# Nanobody meets Translation initiation factor 1A: an interface, one substitution at a time

The target is Translation initiation factor 1A, and the binder is a nanobody.

Target sequence: MINKNKKKQNNPDNEEEQITEARVRFPKKGELFGIIESRLGCGRMNVICSDGKTRIGRVPGKFKRRLWLREADVVIIKKWEFQGDKKGDVLYKYRKSQIGFLKKKNYLKSLNL

Starting nanobody sequence: QVQLVESGGGLVQAGGSLRLSCAASESISDIFAMGWFRQAPGPEREFVATIIIFFGVTYYRNSVKGRFTISRDNAKNTVYLQMNNMKPEDTAVYYCAAVHLKRPPGQRPPWYWGQGTQVTVSS

Folding the sequences together gives this model.
Amino acid sequence: MINKNKKKQNNPDNEEEQITEARVRFPKKGELFGIIESRLGCGRMNVICSDGKTRIGRVPGKFKRRLWLREADVVIIKKWEFQGDKKGDVLYKYRKSQIGFLKKKNYLKSLNL
Amino acid sequence: QVQLVESGGGLVQAGGSLRLSCAASESISDIFAMGWFRQAPGPEREFVATIIIFFGVTYYRNSVKGRFTISRDNAKNTVYLQMNNMKPEDTAVYYCAAVHLKRPPGQRPPWYWGQGTQVTVSS
Repeated sequence: MINKNKKKQNNPDNEEEQITEARVRFPKKGELFGIIESRLGCGRMNVICSDGKTRIGRVPGKFKRRLWLREADVVIIKKWEFQGDKKGDVLYKYRKSQIGFLKKKNYLKSLNL
Repeated sequence: QVQLVESGGGLVQAGGSLRLSCAASESISDIFAMGWFRQAPGPEREFVATIIIFFGVTYYRNSVKGRFTISRDNAKNTVYLQMNNMKPEDTAVYYCAAVHLKRPPGQRPPWYWGQGTQVTVSS
């Protein structure tokens, strides 16, 4: 009865790999850019954050099946309400293609601007 | 592998301005973030400012917001810190720092640090 929309969740069959500035997620209030420095085990990792702090990050349970994090992954991390200078939740991982696109776009701007 | 060279430090009177430069030995397009930390007499280096290279987004320590501006010149592989309205408490050794997107096989993303440049604000 309700089964036709489930195939749209599969990444290989969509034509949406085109990346534009309007589709690039940016940190919201309370969120920062980060890069995964190292794994600590038990689903925890050190995350170098854009505000100069390194936090212990984790993937919230509802996202664990969607986020496989490795060292050097560029992420969005949300500071915890308590201990937010030391801990955060990793909510998003940039794809390598997104990073590649952003690098090329930034390079082209530096040449034409 | 990446070498960072700071310049532009020195002595400045309170209320004055100074501009620091940090030149990278490689293209900064492979750098996730570059920024500045400072160390006054005391136990820790403190964060001053960062720029996320391929987003162009900047972050500042609250005590320098509105006075300091971080910027970049990709063609020169250089990041700048423009320090205006300087105060005696800004006196410190300023270090350029970078986090690279790529790493040697089997290593974590390396932090790179410059040698530091002294900034002294006199009253």

Every structure and every outcome described here comes from a structure prediction model; nobody has measured binding in the lab.

## CDR3 and CDR1 at the strands

The first mutant carries L101A, in the nanobody's CDR3 (numbering simply runs along each chain). In the starting design, the first baseline, L101 makes only light contact with the target's I35, A72, V74, I99 and K103. Replacing it with alanine is predicted to be strongly damaging, and the baseline stays as it is. The model no longer settles on a trustworthy placement for the nanobody, so there are no new contacts to read. Alanine keeps the hydrophobic character but gives up most of the bulk, which may matter here, although such light contacts don't fully explain so large a drop.

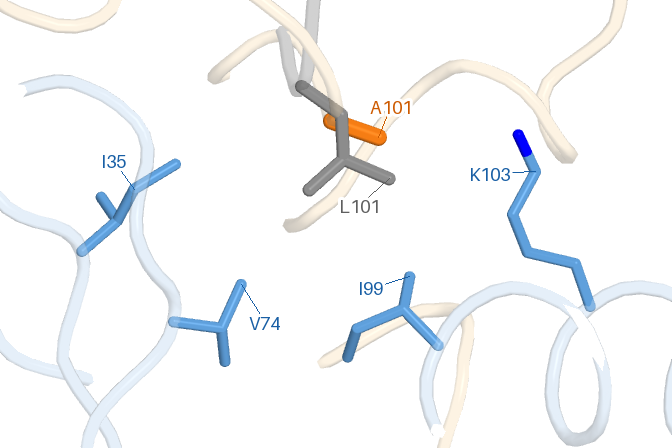
L101A with target residues I35, V74, I99 and K103, the old side chain in gray, the new one in orange and the target in blue. These views use one predicted model apiece and draw its polar contacts as dashes; some don't hold up in repeat predictions, and the text doesn't count them.

Next comes F32S, in CDR1. F32 lies against F33, G34, I35 and V74 of the target, a mostly hydrophobic stretch of strand. By the model, the serine mutant is far less likely to bind, and it is set aside. Its placement on the target is too uncertain to interpret. A likely reason is that serine is small and polar, and so offers these residues little of what the phenyl ring did.

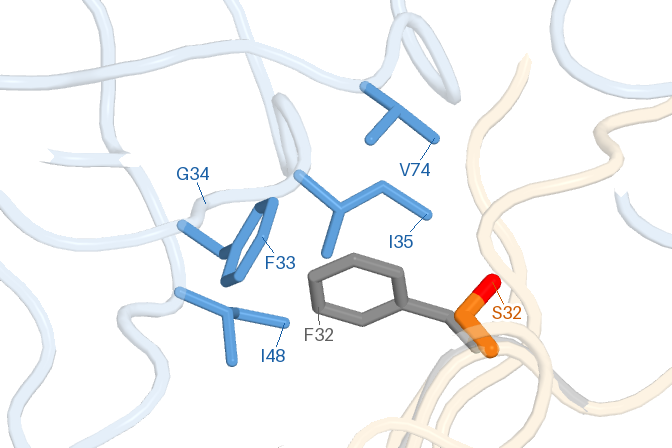
F32S beside target residues F33, G34, I35, I48 and V74.

The third mutant returns to CDR3 with P109T. The proline sits against the target's E37 and A72. Predicted affinity increases with threonine, and P109T becomes part of the new baseline. T109 itself only grazes E37. Around it, the side chain of R103 gains a hydrogen bond to the backbone of E37, and P110 now rests on I48, while T50 loses its side-chain hydrogen bond to the backbone of S50. A polar side chain may simply suit the neighborhood of a charged glutamate better than proline does, but much of the visible change is in the neighbors.

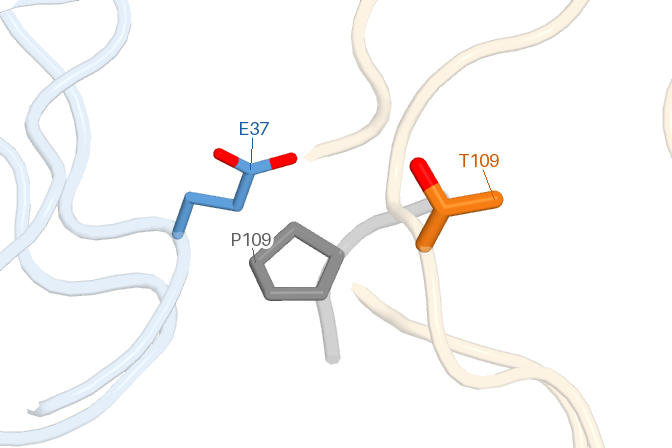
P109T near target residue E37, with the old binder laid onto the new pose.

## CDR2 over F33

I52F enlarges a side chain in CDR2. In the baseline, I52 packs against F33 and S50 of the target. The change to phenylalanine is expected to hurt badly, so isoleucine stays. No reliable arrangement of the complex comes out of the prediction. Phenylalanine is hydrophobic too, so the likelier problem is its size.

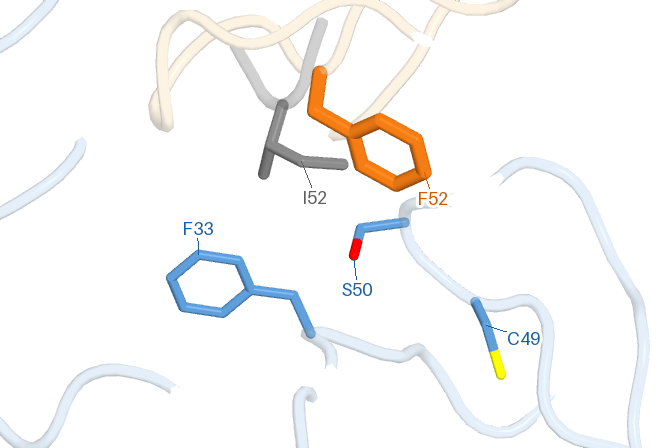
I52F with target residues F33, C49 and S50.

Three positions along, F55Y adds a single hydroxyl group to a ring. F55 reaches a broad set of target residues: V24, F26, F33, Y94 and L102. The tyrosine mutant is less likely to bind, by the model, though this is a moderate loss rather than a collapse, and the baseline doesn't change. Y55 keeps F26, F33 and L102 but loses V24 and Y94, even as neighboring F54 picks up F33. The added polar group is probably a poor match for such hydrophobic surroundings.

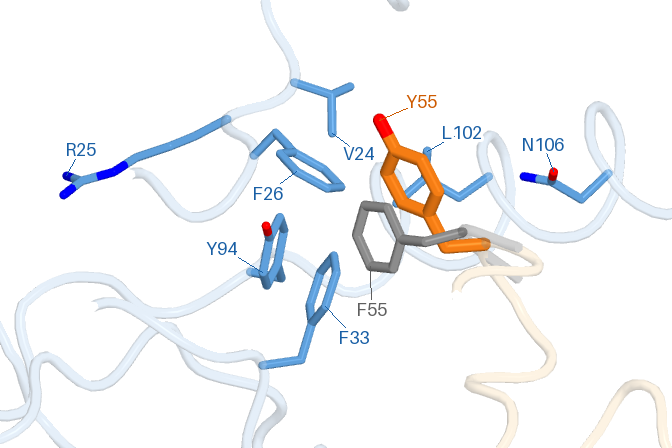
F55Y among target residues V24, R25, F26, F33, Y94, L102 and N106.

The same residue is then cut back much further, with F55A. Of the five target residues that F55 touches, alanine is too short to reach most. Yet this substitution is predicted to be advantageous, and it joins P109T in the baseline. A55 keeps only F33. Nearby, F54 gains contact with F33 and the framework residue N74 gains Y107, while R72 gives up its hydrogen bond to N106. It may be that a small side chain at 55 lets its neighbors sit better, in which case the large ring was costing more than its many contacts suggested.

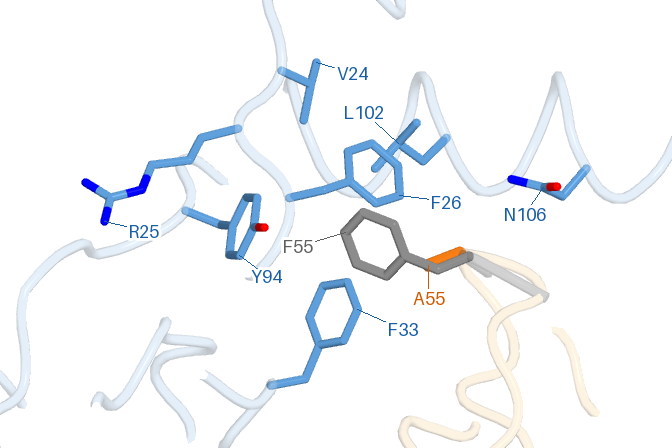
F55A among target residues V24, R25, F26, F33, Y94, L102 and N106.

## Around I35, I48 and V74

The next mutant changes three residues together: F32L in CDR1, Y59D in CDR2 and L101W in CDR3. F32 covers F33, G34, I35 and V74; Y59 packs on L32, F33 and S50; L101 lightly touches I35, A72, V74, I99 and K103. The combination is predicted to be severely damaging, and none of it is kept. The model offers no dependable pose. Any of the three could be responsible, whether through a lost ring, a new negative charge or added bulk, and this mutant can't tell them apart.

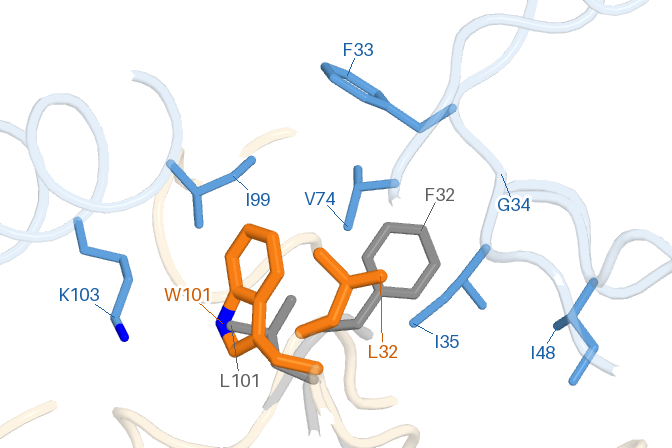
F32L and L101W with target residues F33, G34, I35, I48, V74, I99 and K103.

V99Y puts a large aromatic residue in CDR3, where the baseline's V99 packs on I48. Predicted affinity decreases, to a moderate degree, and valine is retained. On paper the tyrosine does more: it touches both I35 and I48, A55 gains a backbone hydrogen bond to N106, and R103 now packs on E37. The one listed loss is F32's contact with V74. The tally of contacts doesn't account for the result; the extra bulk may come at a cost that the contacts don't show.

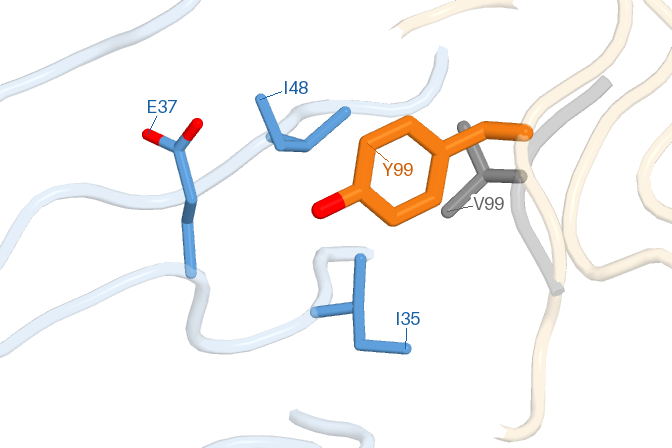
V99Y with target residues I35, E37 and I48.

With F32E, attention returns to CDR1 and the phenylalanine that lies over F33, G34, I35 and V74, this time replaced by a charged residue. The model expects this to hurt a great deal, and the baseline is unchanged. Once again there is no convincing placement to examine. A negative charge is a poor partner for a largely hydrophobic surface, which fits with the failure of polar serine at the same position.

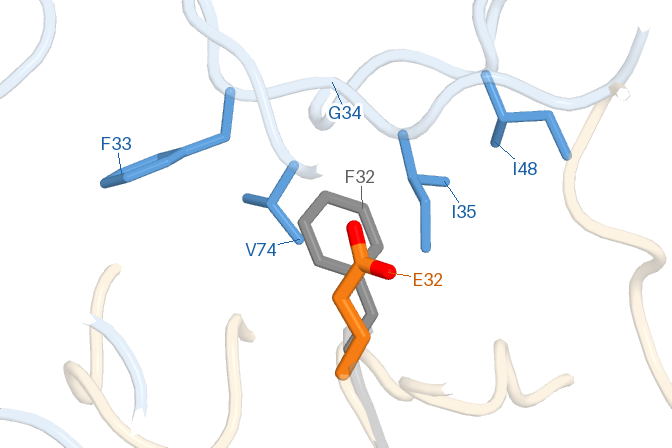
F32E beside target residues F33, G34, I35, I48 and V74.

## CDR2 and the target's helix

F54A trims the CDR2 residue that reaches the target's helix. In the baseline, F54 packs on F33 and V74 from the strands and on I99, L102 and K103 from the helix, and its backbone hydrogen-bonds to N106. Alanine here is predicted to be highly damaging, quite unlike alanine at neighboring position 55, and F54 stays. The prediction gives no firm pose for the mutant. The likely reason is the loss of a large hydrophobic side chain that bridges strand and helix.

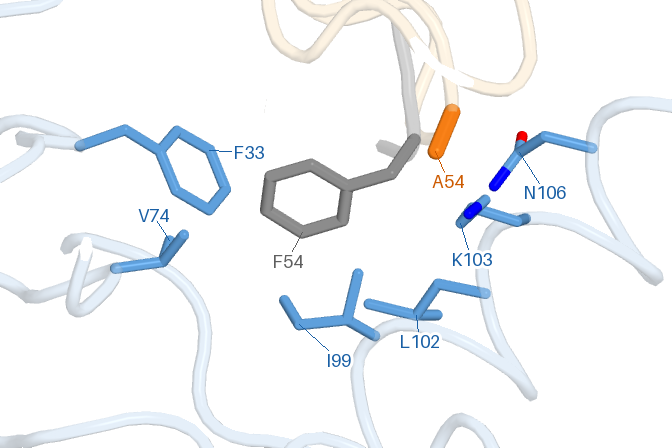
F54A with target residues F33, V74, I99, L102, K103 and N106.

Another triple mutant combines S29W in CDR1, G56Q in CDR2 and T109N in CDR3. S29 contributes a backbone hydrogen bond to K103, G56 makes slight contact with N106, and T109 just reaches E37. Together the changes make binding far less likely, by the model, and all three are dropped. No contacts can be trusted in the resulting prediction. Two of the substitutions add considerable bulk near the helix, which may be the trouble, but the share of each is unknown.

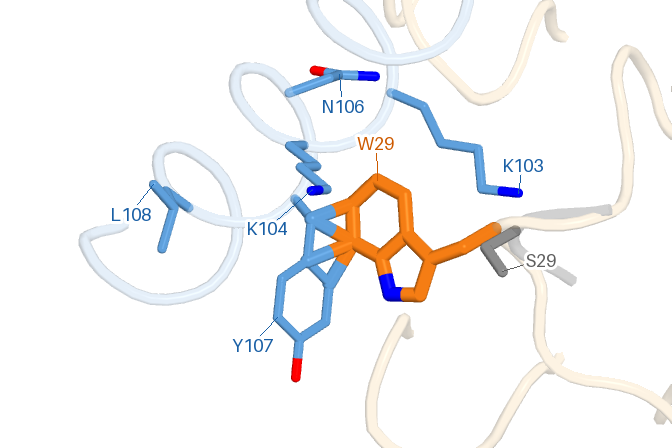
S29W near target residues K103, K104, N106, Y107 and L108.

F54W then tests a larger aromatic ring where F54 meets F33, V74, I99, L102 and K103. The tryptophan mutant falls far below the baseline in predicted affinity, and phenylalanine remains. The model can't place this complex with confidence either. Since alanine fails here as well, the site seems to call for a side chain of about phenylalanine's size, with tryptophan probably too big.

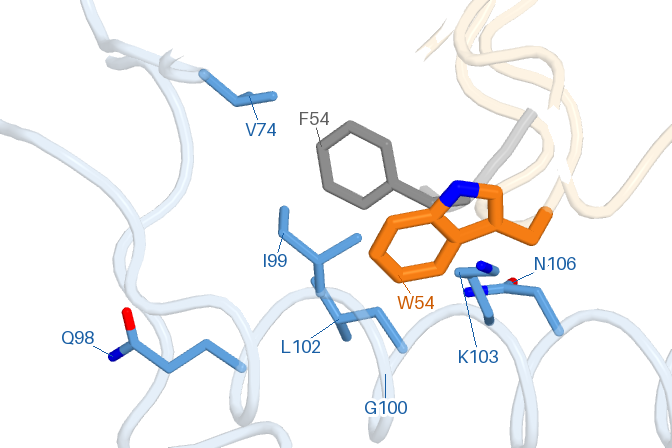
F54W with target residues V74, Q98, I99, G100, L102, K103 and N106.

## From CDR2 to E37 and E71

Three further substitutions arrive together: I52V and V57T in CDR2, and P110G in CDR3. I52 packs on F33 and S50, V57 on F26 and F33, and P110 on E37 and I48. The set is expected to help, and all three enter the baseline. V52 and T57 each keep F33 but lose their second contact, and G110 only brushes I48. Meanwhile T109 settles against I35 and E37 and gains a backbone hydrogen bond to E71. There are losses too: D30's salt bridge with K103 and Y59's contact with F33. Smaller side chains may let T109 sit closer, but the benefit belongs to the set, not to any one member.

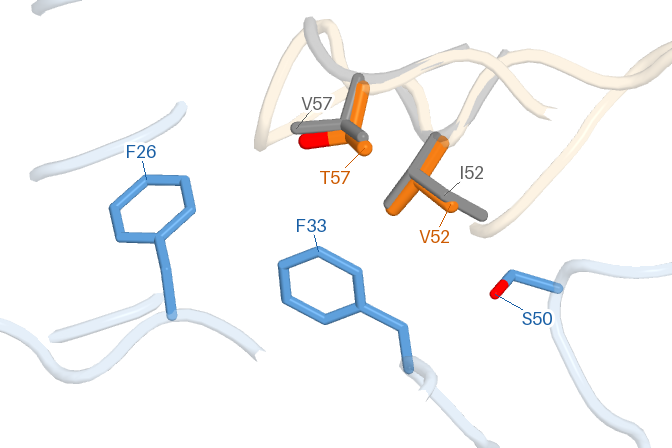
I52V and V57T with target residues F26, F33 and S50.

On this new baseline, the next mutant joins F32L in CDR1 to R108H and W111V in CDR3. F32 still covers F33, G34, I35 and V74, R108 lightly touches E71, and W111 packs on I48. The trio is predicted to be deeply damaging and is not carried forward. The pose is too uncertain to show what replaces the old contacts. Two aromatic side chains are lost from hydrophobic surroundings at once, a plausible cause, though the mutant doesn't separate them.

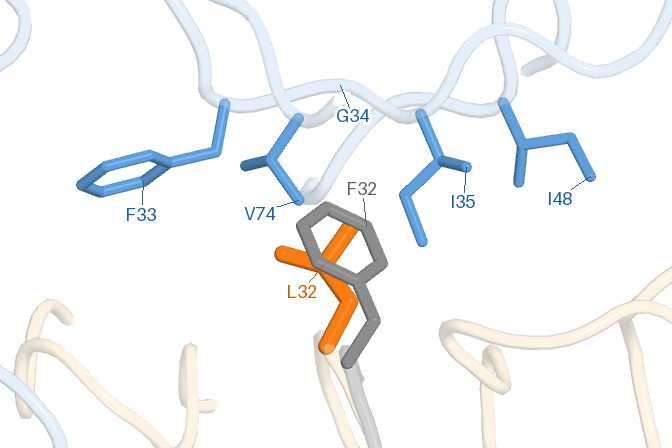
F32L with target residues F33, G34, I35, I48 and V74.

R103L tests a charge. R103 in CDR3 forms a salt bridge with the target's E71. Its replacement by leucine is predicted to be tolerated, with affinity essentially level, and the baseline keeps its arginine. L103 has only faint contact with E71 and A72. The salt bridge apparently adds little overall, perhaps because leucine's hydrophobic character makes up for part of the loss.

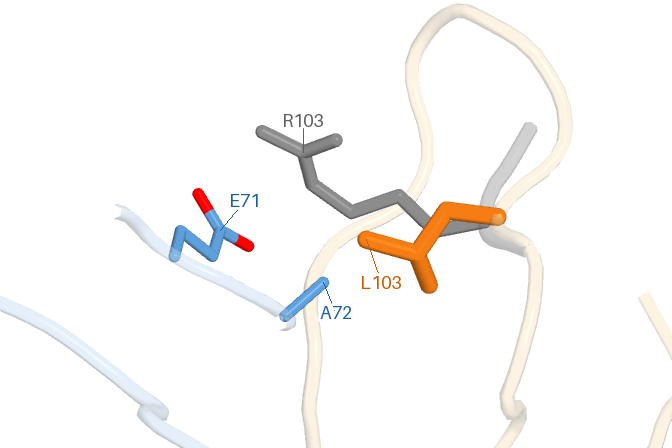
R103L near target residues E71 and A72.

The last mutant combines F32V in CDR1, Y59R in CDR2 and T109I in CDR3. F32 holds its usual place over F33, G34, I35 and V74. Y59 packs on L32, S50 and D51 and hydrogen-bonds to S50. T109 packs on I35, E37 and E71, with hydrogen bonds to E71 from both its backbone and its side chain. The combination is predicted to be heavily damaging, and the baseline stands. No usable pose emerges. Isoleucine can't make the side-chain hydrogen bond that threonine does, but the other two changes could matter just as much.

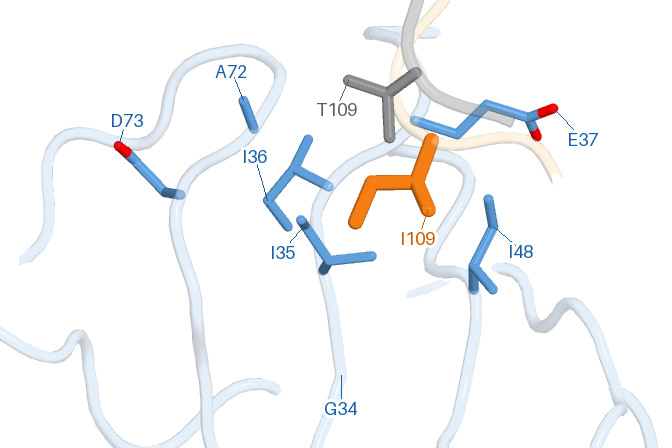
T109I with target residues G34, I35, I36, E37, I48, A72 and D73.

The best design overall is therefore the one carrying P109T, F55A, I52V, V57T and P110G, with a predicted affinity far above that of the starting nanobody.

Final nanobody sequence: QVQLVESGGGLVQAGGSLRLSCAASESISDIFAMGWFRQAPGPEREFVATIVIFAGTTYYRNSVKGRFTISRDNAKNTVYLQMNNMKPEDTAVYYCAAVHLKRPPGQRTGWYWGQGTQVTVSS

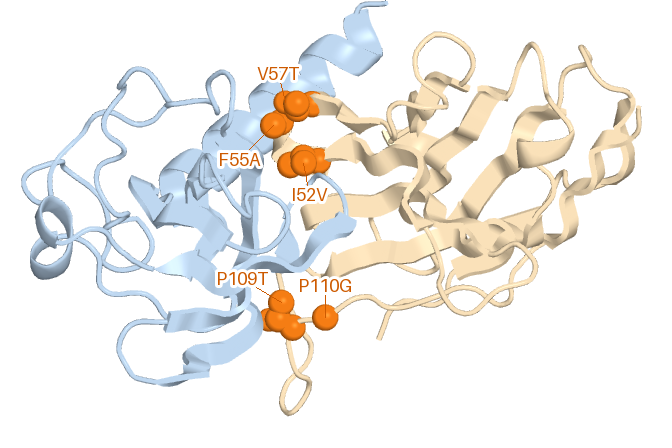
The whole final complex, with the target in pale blue, the binder in pale orange and the side chains that differ from the start as orange spheres.

## What this target wants from a binder

The predictions favor a hydrophobic core built on two phenylalanines. F32 covers the target's F33, G34, I35 and V74, and serine or glutamate there is strongly disfavored; leucine and valine appear only in failed combinations, so their own effect is open. F54 links the strands to the helix at I99 and L102, and both alanine and tryptophan are predicted to fail. L101 also needs more bulk than alanine provides.

Around that core, bigger is not better. Position 55 favors alanine over phenylalanine, and phenylalanine over tyrosine. Position 99 favors valine over tyrosine. Position 52 rejects phenylalanine but accepts valine, at least alongside V57T and P110G.

Near E37 and E71, the predictions favor threonine over proline at 109, where it can hydrogen-bond to E71 in the final design. Asparagine and isoleucine were tried there only in combinations that failed. A positive charge at 103 looks optional. Y59 and W111 make sensible contacts, with S50 and I48 respectively, but were never changed alone, so keeping them is caution rather than a demonstrated need.

In short, the model's advice is to keep the phenylalanines at 32 and 54, keep polar or charged groups off the hydrophobic strands, and avoid extra bulk in the side chains around them.